# Changing a minibinder against a DUF4102 protein

The target is a DUF4102 domain-containing protein from Rhodospirillales.

Target sequence: MAIDPPITGIRPILTVVHGNGERLIVARLTNLGGGSQSNRFVLRRADFRAPWEQPEKGYFGYAEVARALDANGWRGCSIEAMATTDLEERRARQLARKKLHLQCVEAAIRRAQESEMPGRA

Starting binder: HLSPSERKVRALAGEMLTFLIAFYGGWIAELSRELRQARGAGDRAYARKVARNIRLARRDLRDSLRNVYRKYLA

Predicted complex (target, then binder):
């Protein structure tokens, strides 16, 4: 479903865990920069559904997210890990959709082959 | 020259090709927009990952179309 760009759109990407056990969610804003994707990100504490506050600017790109994490004592979070997780999960979801559709059409093909010439296909 | 069964198989194979082109075309278009945004933001590591995924998707499309052709249309 296409979503018009309201400023309230977010999509969680991954959770980063501090050495002390605290968790932050890195999320992508989906209502900036045209369409369903943006280069803006926000950090939110896990398990605390505090209001979506101060997302107006967000962080620009994964590089700024990494700097924000470092500045707040969250060391070791890498841009590559965040980007890889984001893209891998999206790819897996897309490939599952593809597989389901192709399986349905191939079943129809097998039926057509069997009904016309049983045992000769 | 084609039997009714062969025509139906070819029509369904055509449906597969149409689906694959639309499926990968939409996905690549989305990734391409994201690539431009990442480059505009100076996010080189993310842009590199997106570009690699575009190349993977293009290769997957080519392989998928070739497989359908070989299996049902050759």
């Amino acid at each position: 479903m296409a979503i018009d760009p309201p400023i309230t759109g977010i999509r969680p990407i991954l959770t980063v865990v501090h050495g002390n056990g605290e968790r932050l969610i890195v999320a992508r804003l989906t209502n900036l920069g045209g369409g369903s994707q943006s280069n803006r990100f926000v950090l939110r504490r896990a398990d605390f559904r505090a209001p979506w506050e101060q997302p107006e600017k967000g962080y620009f790109g994964y590089a700024e997210v990494a700097r924000a994490l470092d500045a707040n004592g969250w060391r070791g979070c890498s841009i590559e890990a965040m980007a890889t997780t984001d893209l891998e999960e999206r790819r897996a979801r897309q490939l599952a959709r593809k597989k389901l559709h192709l399986q349905c059409v191939e079943a129809a093909i097998r039926r057509a082959q069997e009904s016309e010439m049983p045992g000769r296909a | 020259h084609l039997s009714p069964s062969e025509r139906k198989v070819r029509a369904l194979a055509g449906e597969m090709l149409t689906f694959l082109i639309a499926f990968y075309g939409g996905w690549i278009a989305e990734l391409s927009r994201e690539l431009r945004q990442a480059r505009g933001a100076g996010d080189r590591a993310y842009a590199r990952k997106v570009a690699r995924n575009i190349r993977l998707a293009r290769r997957d499309l080519r392989d998928s179309l070739r497989n359908v052709y070989r299996k049902y249309l050759a």

Every structure and ranking here is a computed prediction, and none has been checked by experiment.

## Step 1: A41Q

Q: Binder A41, on helix 1, has no lasting contact with the target. What does glutamine do here?

A: The design ranks about the same, so the starting binder remains the parent sequence. Q41 hydrogen-bonds to target N39 and rests against F60, but these contacts lie outside the main helical site and appear to add little.

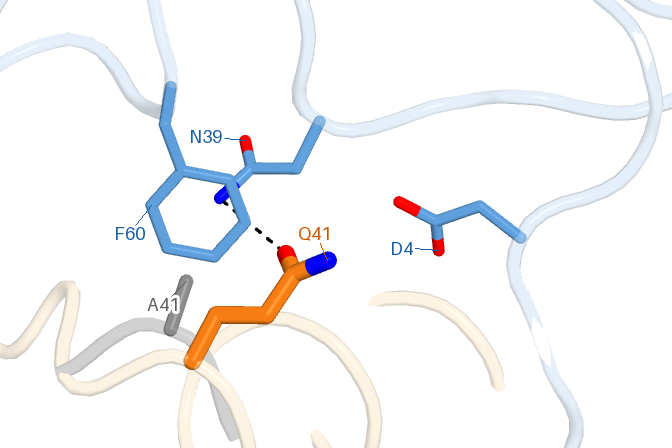
A41Q with target D4, N39 and F60, showing the old side chain in gray, the new one in orange and target residues in blue. Here and below, any dashes link polar atoms that lie close in one sampled model; only those that persist from model to model count as bonds in the text.

## Step 2: L31Y

Q: L31, on binder helix 1, only grazes target L87 and R90. How does tyrosine compare?

A: The ranking holds steady, and leucine stays. Y31 lies against both residues and hydrogen-bonds to R90. Meanwhile, binder N53 loses touch with target L87, so gains and losses may cancel.

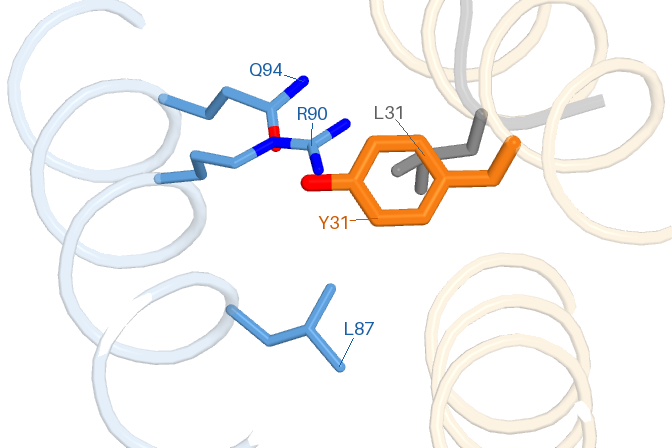
L31Y beside target L87, R90 and Q94.

## Step 3: Q37L

Q: Binder Q37, late in helix 1, brushes target S38 and N39. What if it becomes leucine?

A: There is no real difference, and the change is dropped. L37 only skims target N39, so its hydrophobic side chain probably finds little surface to bury.

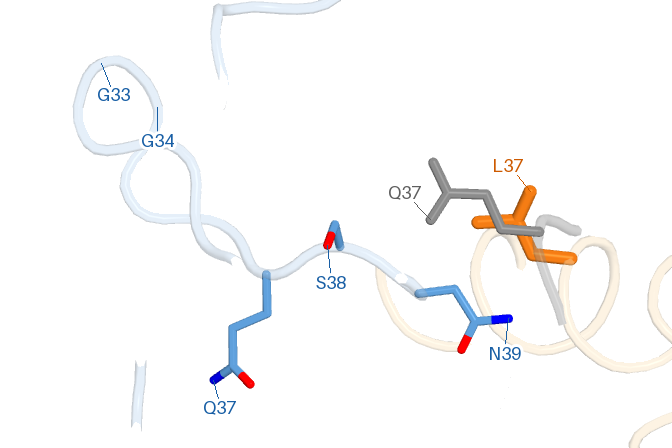
Q37L near target G33, G34, Q37, S38 and N39.

## Step 4: K49R

Q: K49, on binder helix 2, sits against target E80 and A83 and hydrogen-bonds to T84. Does arginine behave differently?

A: It ranks level with the parent sequence, which keeps lysine. R49 forms a salt bridge with target E80 and still touches A83, but lacks the bond to T84. This looks like an even trade of polar contacts.

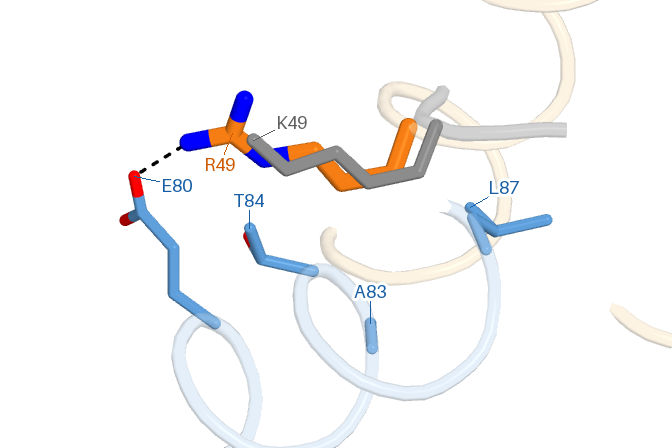
K49R with target E80, A83, T84 and L87.

## Step 5: D43N

Q: D43, in the binder's loop, hydrogen-bonds to the backbone of target Y62. What happens with uncharged asparagine?

A: The ranking hardly moves, and D43 is retained. N43 gives up that bond and makes only glancing contact with target I79, suggesting that the interface depends little on this loop position.

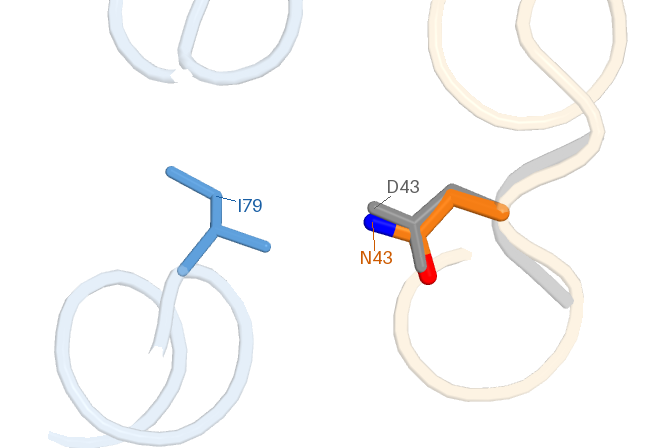
D43N near target I79, with the old binder laid onto the new pose.

## Step 6: K8L

Q: Binder K8, early in helix 1, leans on target A112. How does leucine fare?

A: The two rank alike, so the parent sequence stands. L8 meets target A112 too. Lysine's hydrocarbon stem and leucine can probably both cover this small nonpolar patch.

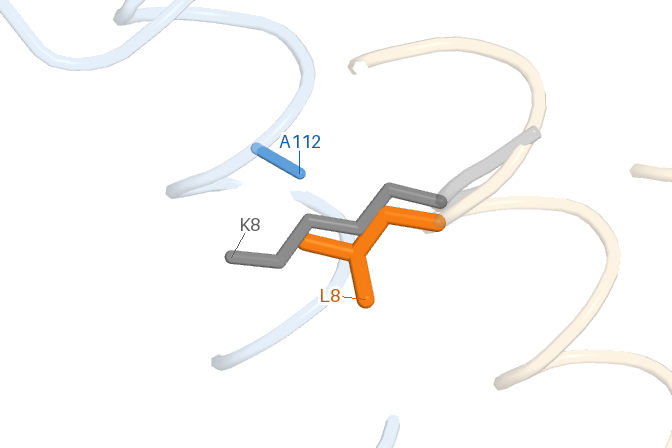
K8L next to target A112.

## Step 7: N53E

Q: N53, on binder helix 2, rests on target L87. What comes of putting glutamate there?

A: This design ranks better and becomes the parent sequence. E53 forms a salt bridge with target R91, and a longer, negative side chain plausibly suits this arginine-rich stretch. The pose also shifts, with binder Y46 leaving target R28, Y62 and A83, so the bridge may not be the whole explanation.

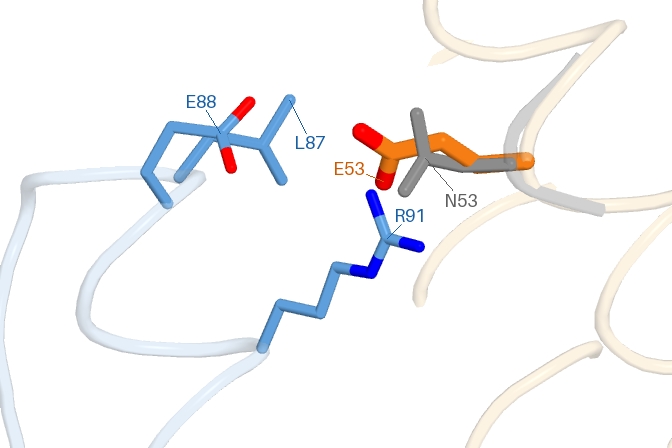
N53E with target L87, E88 and R91, the old binder laid onto the new pose.

## Step 8: L56A

Q: L56, on binder helix 2, makes no consistent contact with the target. Does shortening it to alanine matter?

A: The design ranks worse, and the change is discarded. A56 makes no lasting contact either, so the interface offers no explanation. The larger side chain may help hold the binder's helices together.

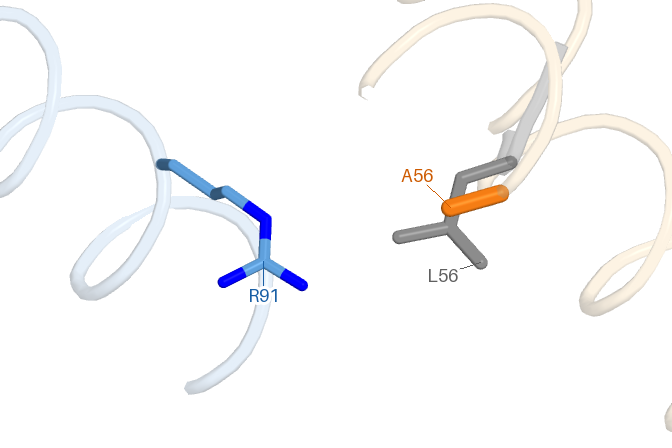
L56A near target R91.

## Step 9: F19M

Q: F19, midway along binder helix 1, lies against target K98, H101 and L102. What is the effect of methionine?

A: Methionine ranks worse, so phenylalanine stays. M19 still reaches target H101 and L102 but misses K98. A broad, rigid ring probably covers this surface more fully than a slim, flexible chain.

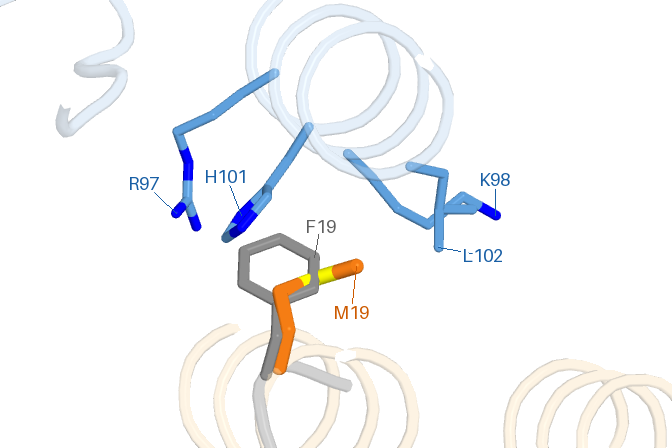
F19M among target R97, K98, H101 and L102.

## Step 10: L20E

Q: Next along helix 1, binder L20 touches target K98 and L102. How does glutamate do?

A: It ranks far worse and is not kept. E20 makes a salt bridge with target K98 but loses L102, and binder V9, F23 and W27 also shed contacts. Placing a charge in this largely nonpolar part of the interface likely costs more than the bridge repays.

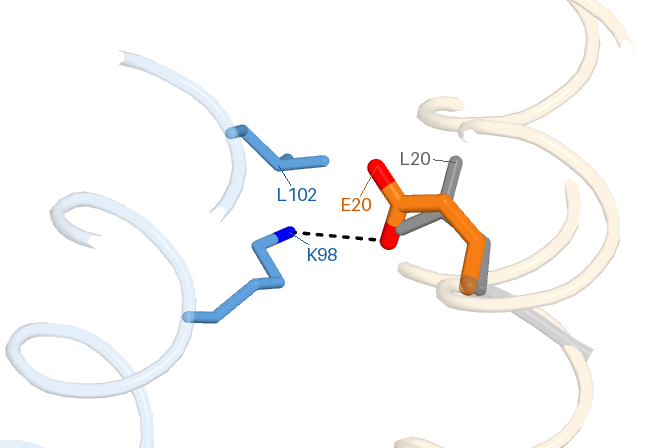
L20E with target K98 and L102, the old binder laid onto the new pose.

## Step 11: S5A

Q: S5, near the start of binder helix 1, hydrogen-bonds to the backbone of target A112. What follows when alanine removes its hydroxyl?

A: The ranking is essentially unchanged, and serine remains. A5 sits against target E116 instead, so the hydrogen bond at this end of the interface seems dispensable.

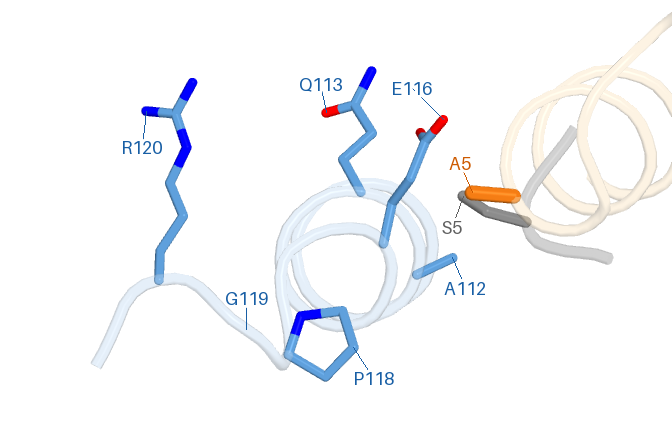
S5A beside target A112, Q113, E116, P118, G119 and R120.

## Step 12: F23W

Q: F23, on binder helix 1, lies across target Q94, R97 and K98. What does tryptophan make of this spot?

A: The result ranks far worse, leaving the parent sequence as it is. W23 touches the same residues, while distant binder V9 loses target Q113. The contacts hardly account for so large a drop, though the bulkier ring may fit awkwardly among these long polar side chains.

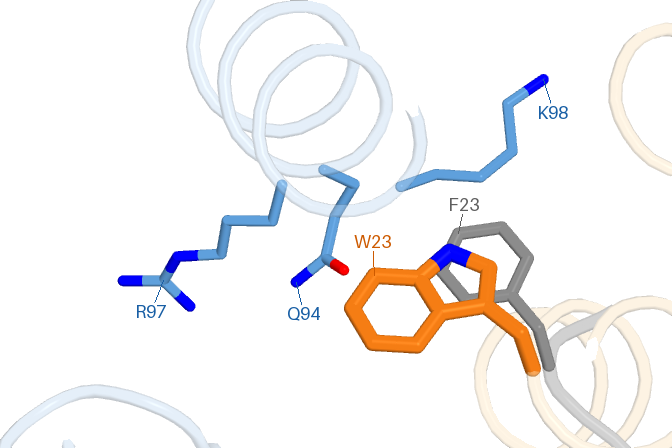
F23W with target Q94, R97 and K98, the old binder laid onto the new pose.

## Step 13: K8I

Q: Back at binder K8, which contacts target A112, how does isoleucine compare?

A: It ranks far worse than the parent sequence and is set aside. I8 still meets target A112, so that contact does not explain the fall. Leucine is tolerated in step 6, albeit before N53E, which argues against charge loss as the cause. Isoleucine branches close to the backbone and may sit less comfortably in this helix.

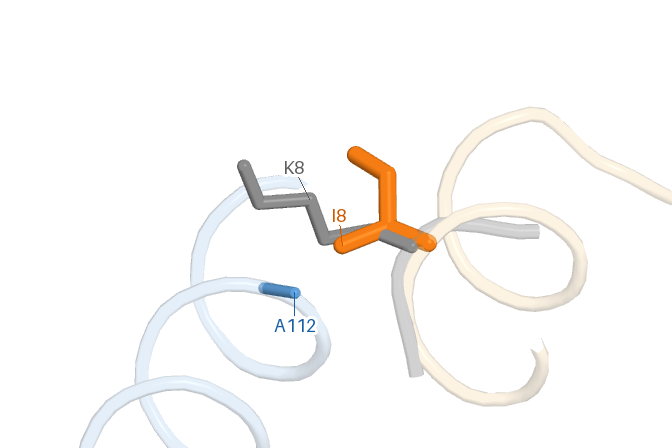
K8I next to target A112, with the old binder laid onto the new pose.

## Step 14: L56I

Q: Binder L56 has no regular partner on the target. What happens with isoleucine here?

A: This one ranks on a par with the parent sequence, and leucine stays. I56 picks up contact with target R91 to no evident benefit. Taken with L56A, this suggests that the position needs hydrophobic bulk more than a particular shape.

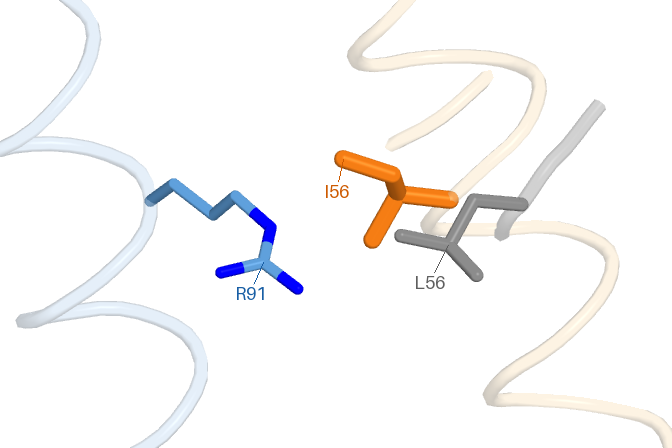
L56I beside target R91.

## Step 15: K71H

Q: K71, near the end of binder helix 2, forms a salt bridge with target E106. What does histidine do in its place?

A: The design ranks worse, so K71 is kept. H71 has no stable contact with the target. Shorter and mostly uncharged at neutral pH, histidine probably cannot replace lysine as a partner for the glutamate.

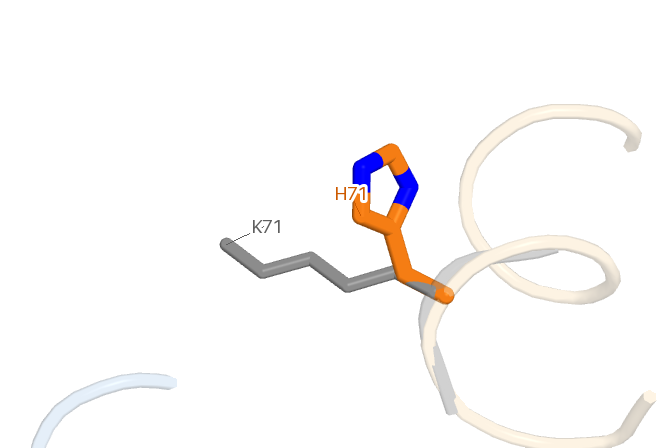
K71H with the old binder laid onto the new pose and no target residue close enough to draw.

## Step 16: E6S

Q: Binder E6, early in helix 1, does not steadily touch the target. Does serine alter anything?

A: The ranking stays about where it is, and the change is not adopted. S6 just brushes target E116, which fits a peripheral position where the side chain matters little.

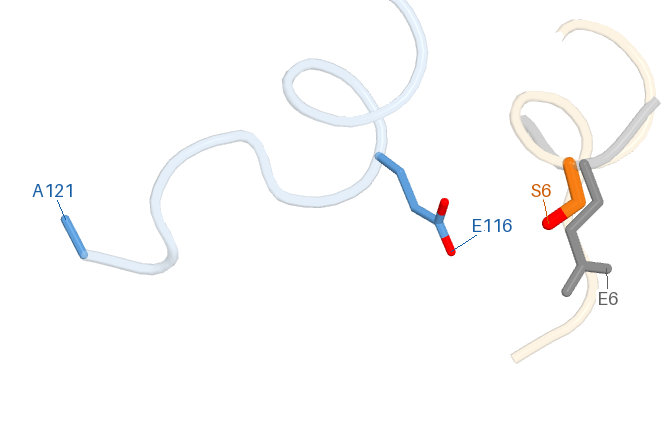
E6S near target E116 and A121.

## Step 17: F23Q

Q: Binder F23 spans target Q94, R97 and K98. How does glutamine fare there?

A: Glutamine ranks better and is carried forward. Q23 hydrogen-bonds to target R97 and the backbone of Q94 while still lying against R97 and K98. Elsewhere, binder S64 gains a hydrogen bond to target K98, and binder K49 and E53 settle against L87, although binder F19 and L20 lose L102. Given the tryptophan result, this polar patch seems to prefer a slender hydrogen-bonding partner to an aromatic ring.

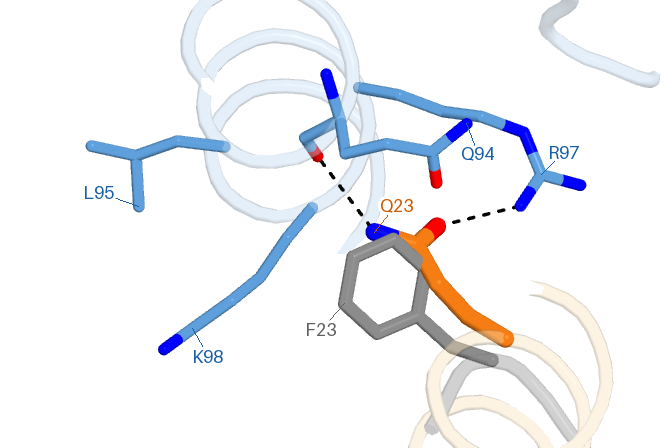
F23Q with target Q94, L95, R97 and K98.

## The resulting design

The best design overall is N53E/F23Q. It ranks far better than the starting binder, and its interface is predicted with confidence.

Final binder: HLSPSERKVRALAGEMLTFLIAQYGGWIAELSRELRQARGAGDRAYARKVAREIRLARRDLRDSLRNVYRKYLA

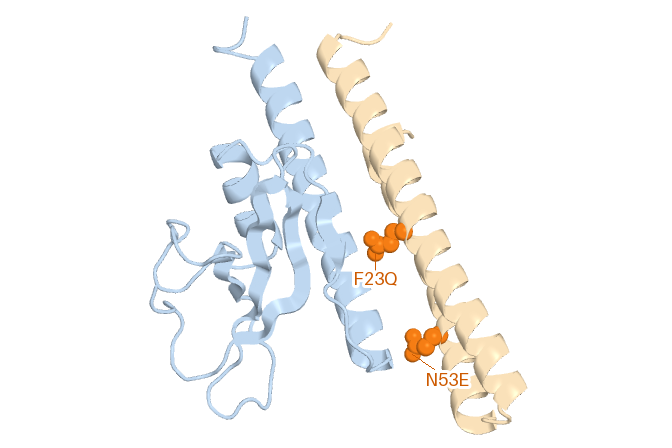
The whole final complex, with the target pale blue, the binder pale orange and the side chains changed by N53E/F23Q as orange spheres.

## What this target wants from a binder

The predictions favor a binder that follows the target's helical surface from L87 to E116 and matches its changing chemistry. Along the nonpolar stretch, binder V9, L12 and M16 cover target L102, V105, A108 and I109, with Y72 joining from helix 2, though none of these is varied here. Around target K98 and H101, the preferred binder residues are an aromatic ring at 19 and a hydrophobic side chain at 20.

Where the target turns polar, the models favor hydrogen bonds and opposite charges. Binder Q23 bonds to target Q94 and R97, while binder Y24 and S64 bond to K98. Binder W27 lies against target R90, R91 and Q94, with acidic E30 and E34 pairing with R90, and E53 with R91. Target E106 is best served by a long, positive side chain at binder position 71. Binder position 56 appears to need hydrophobic bulk, even without steady target contact.

The predictions disfavor glutamate at binder position 20, tryptophan at 23 and isoleucine at 8 most strongly, followed by methionine at 19, alanine at 56 and histidine at 71. The changes tried at 5, 6, 31, 37, 41, 43 and 49 make little difference, so an added contact alone is no reason to expect tighter binding.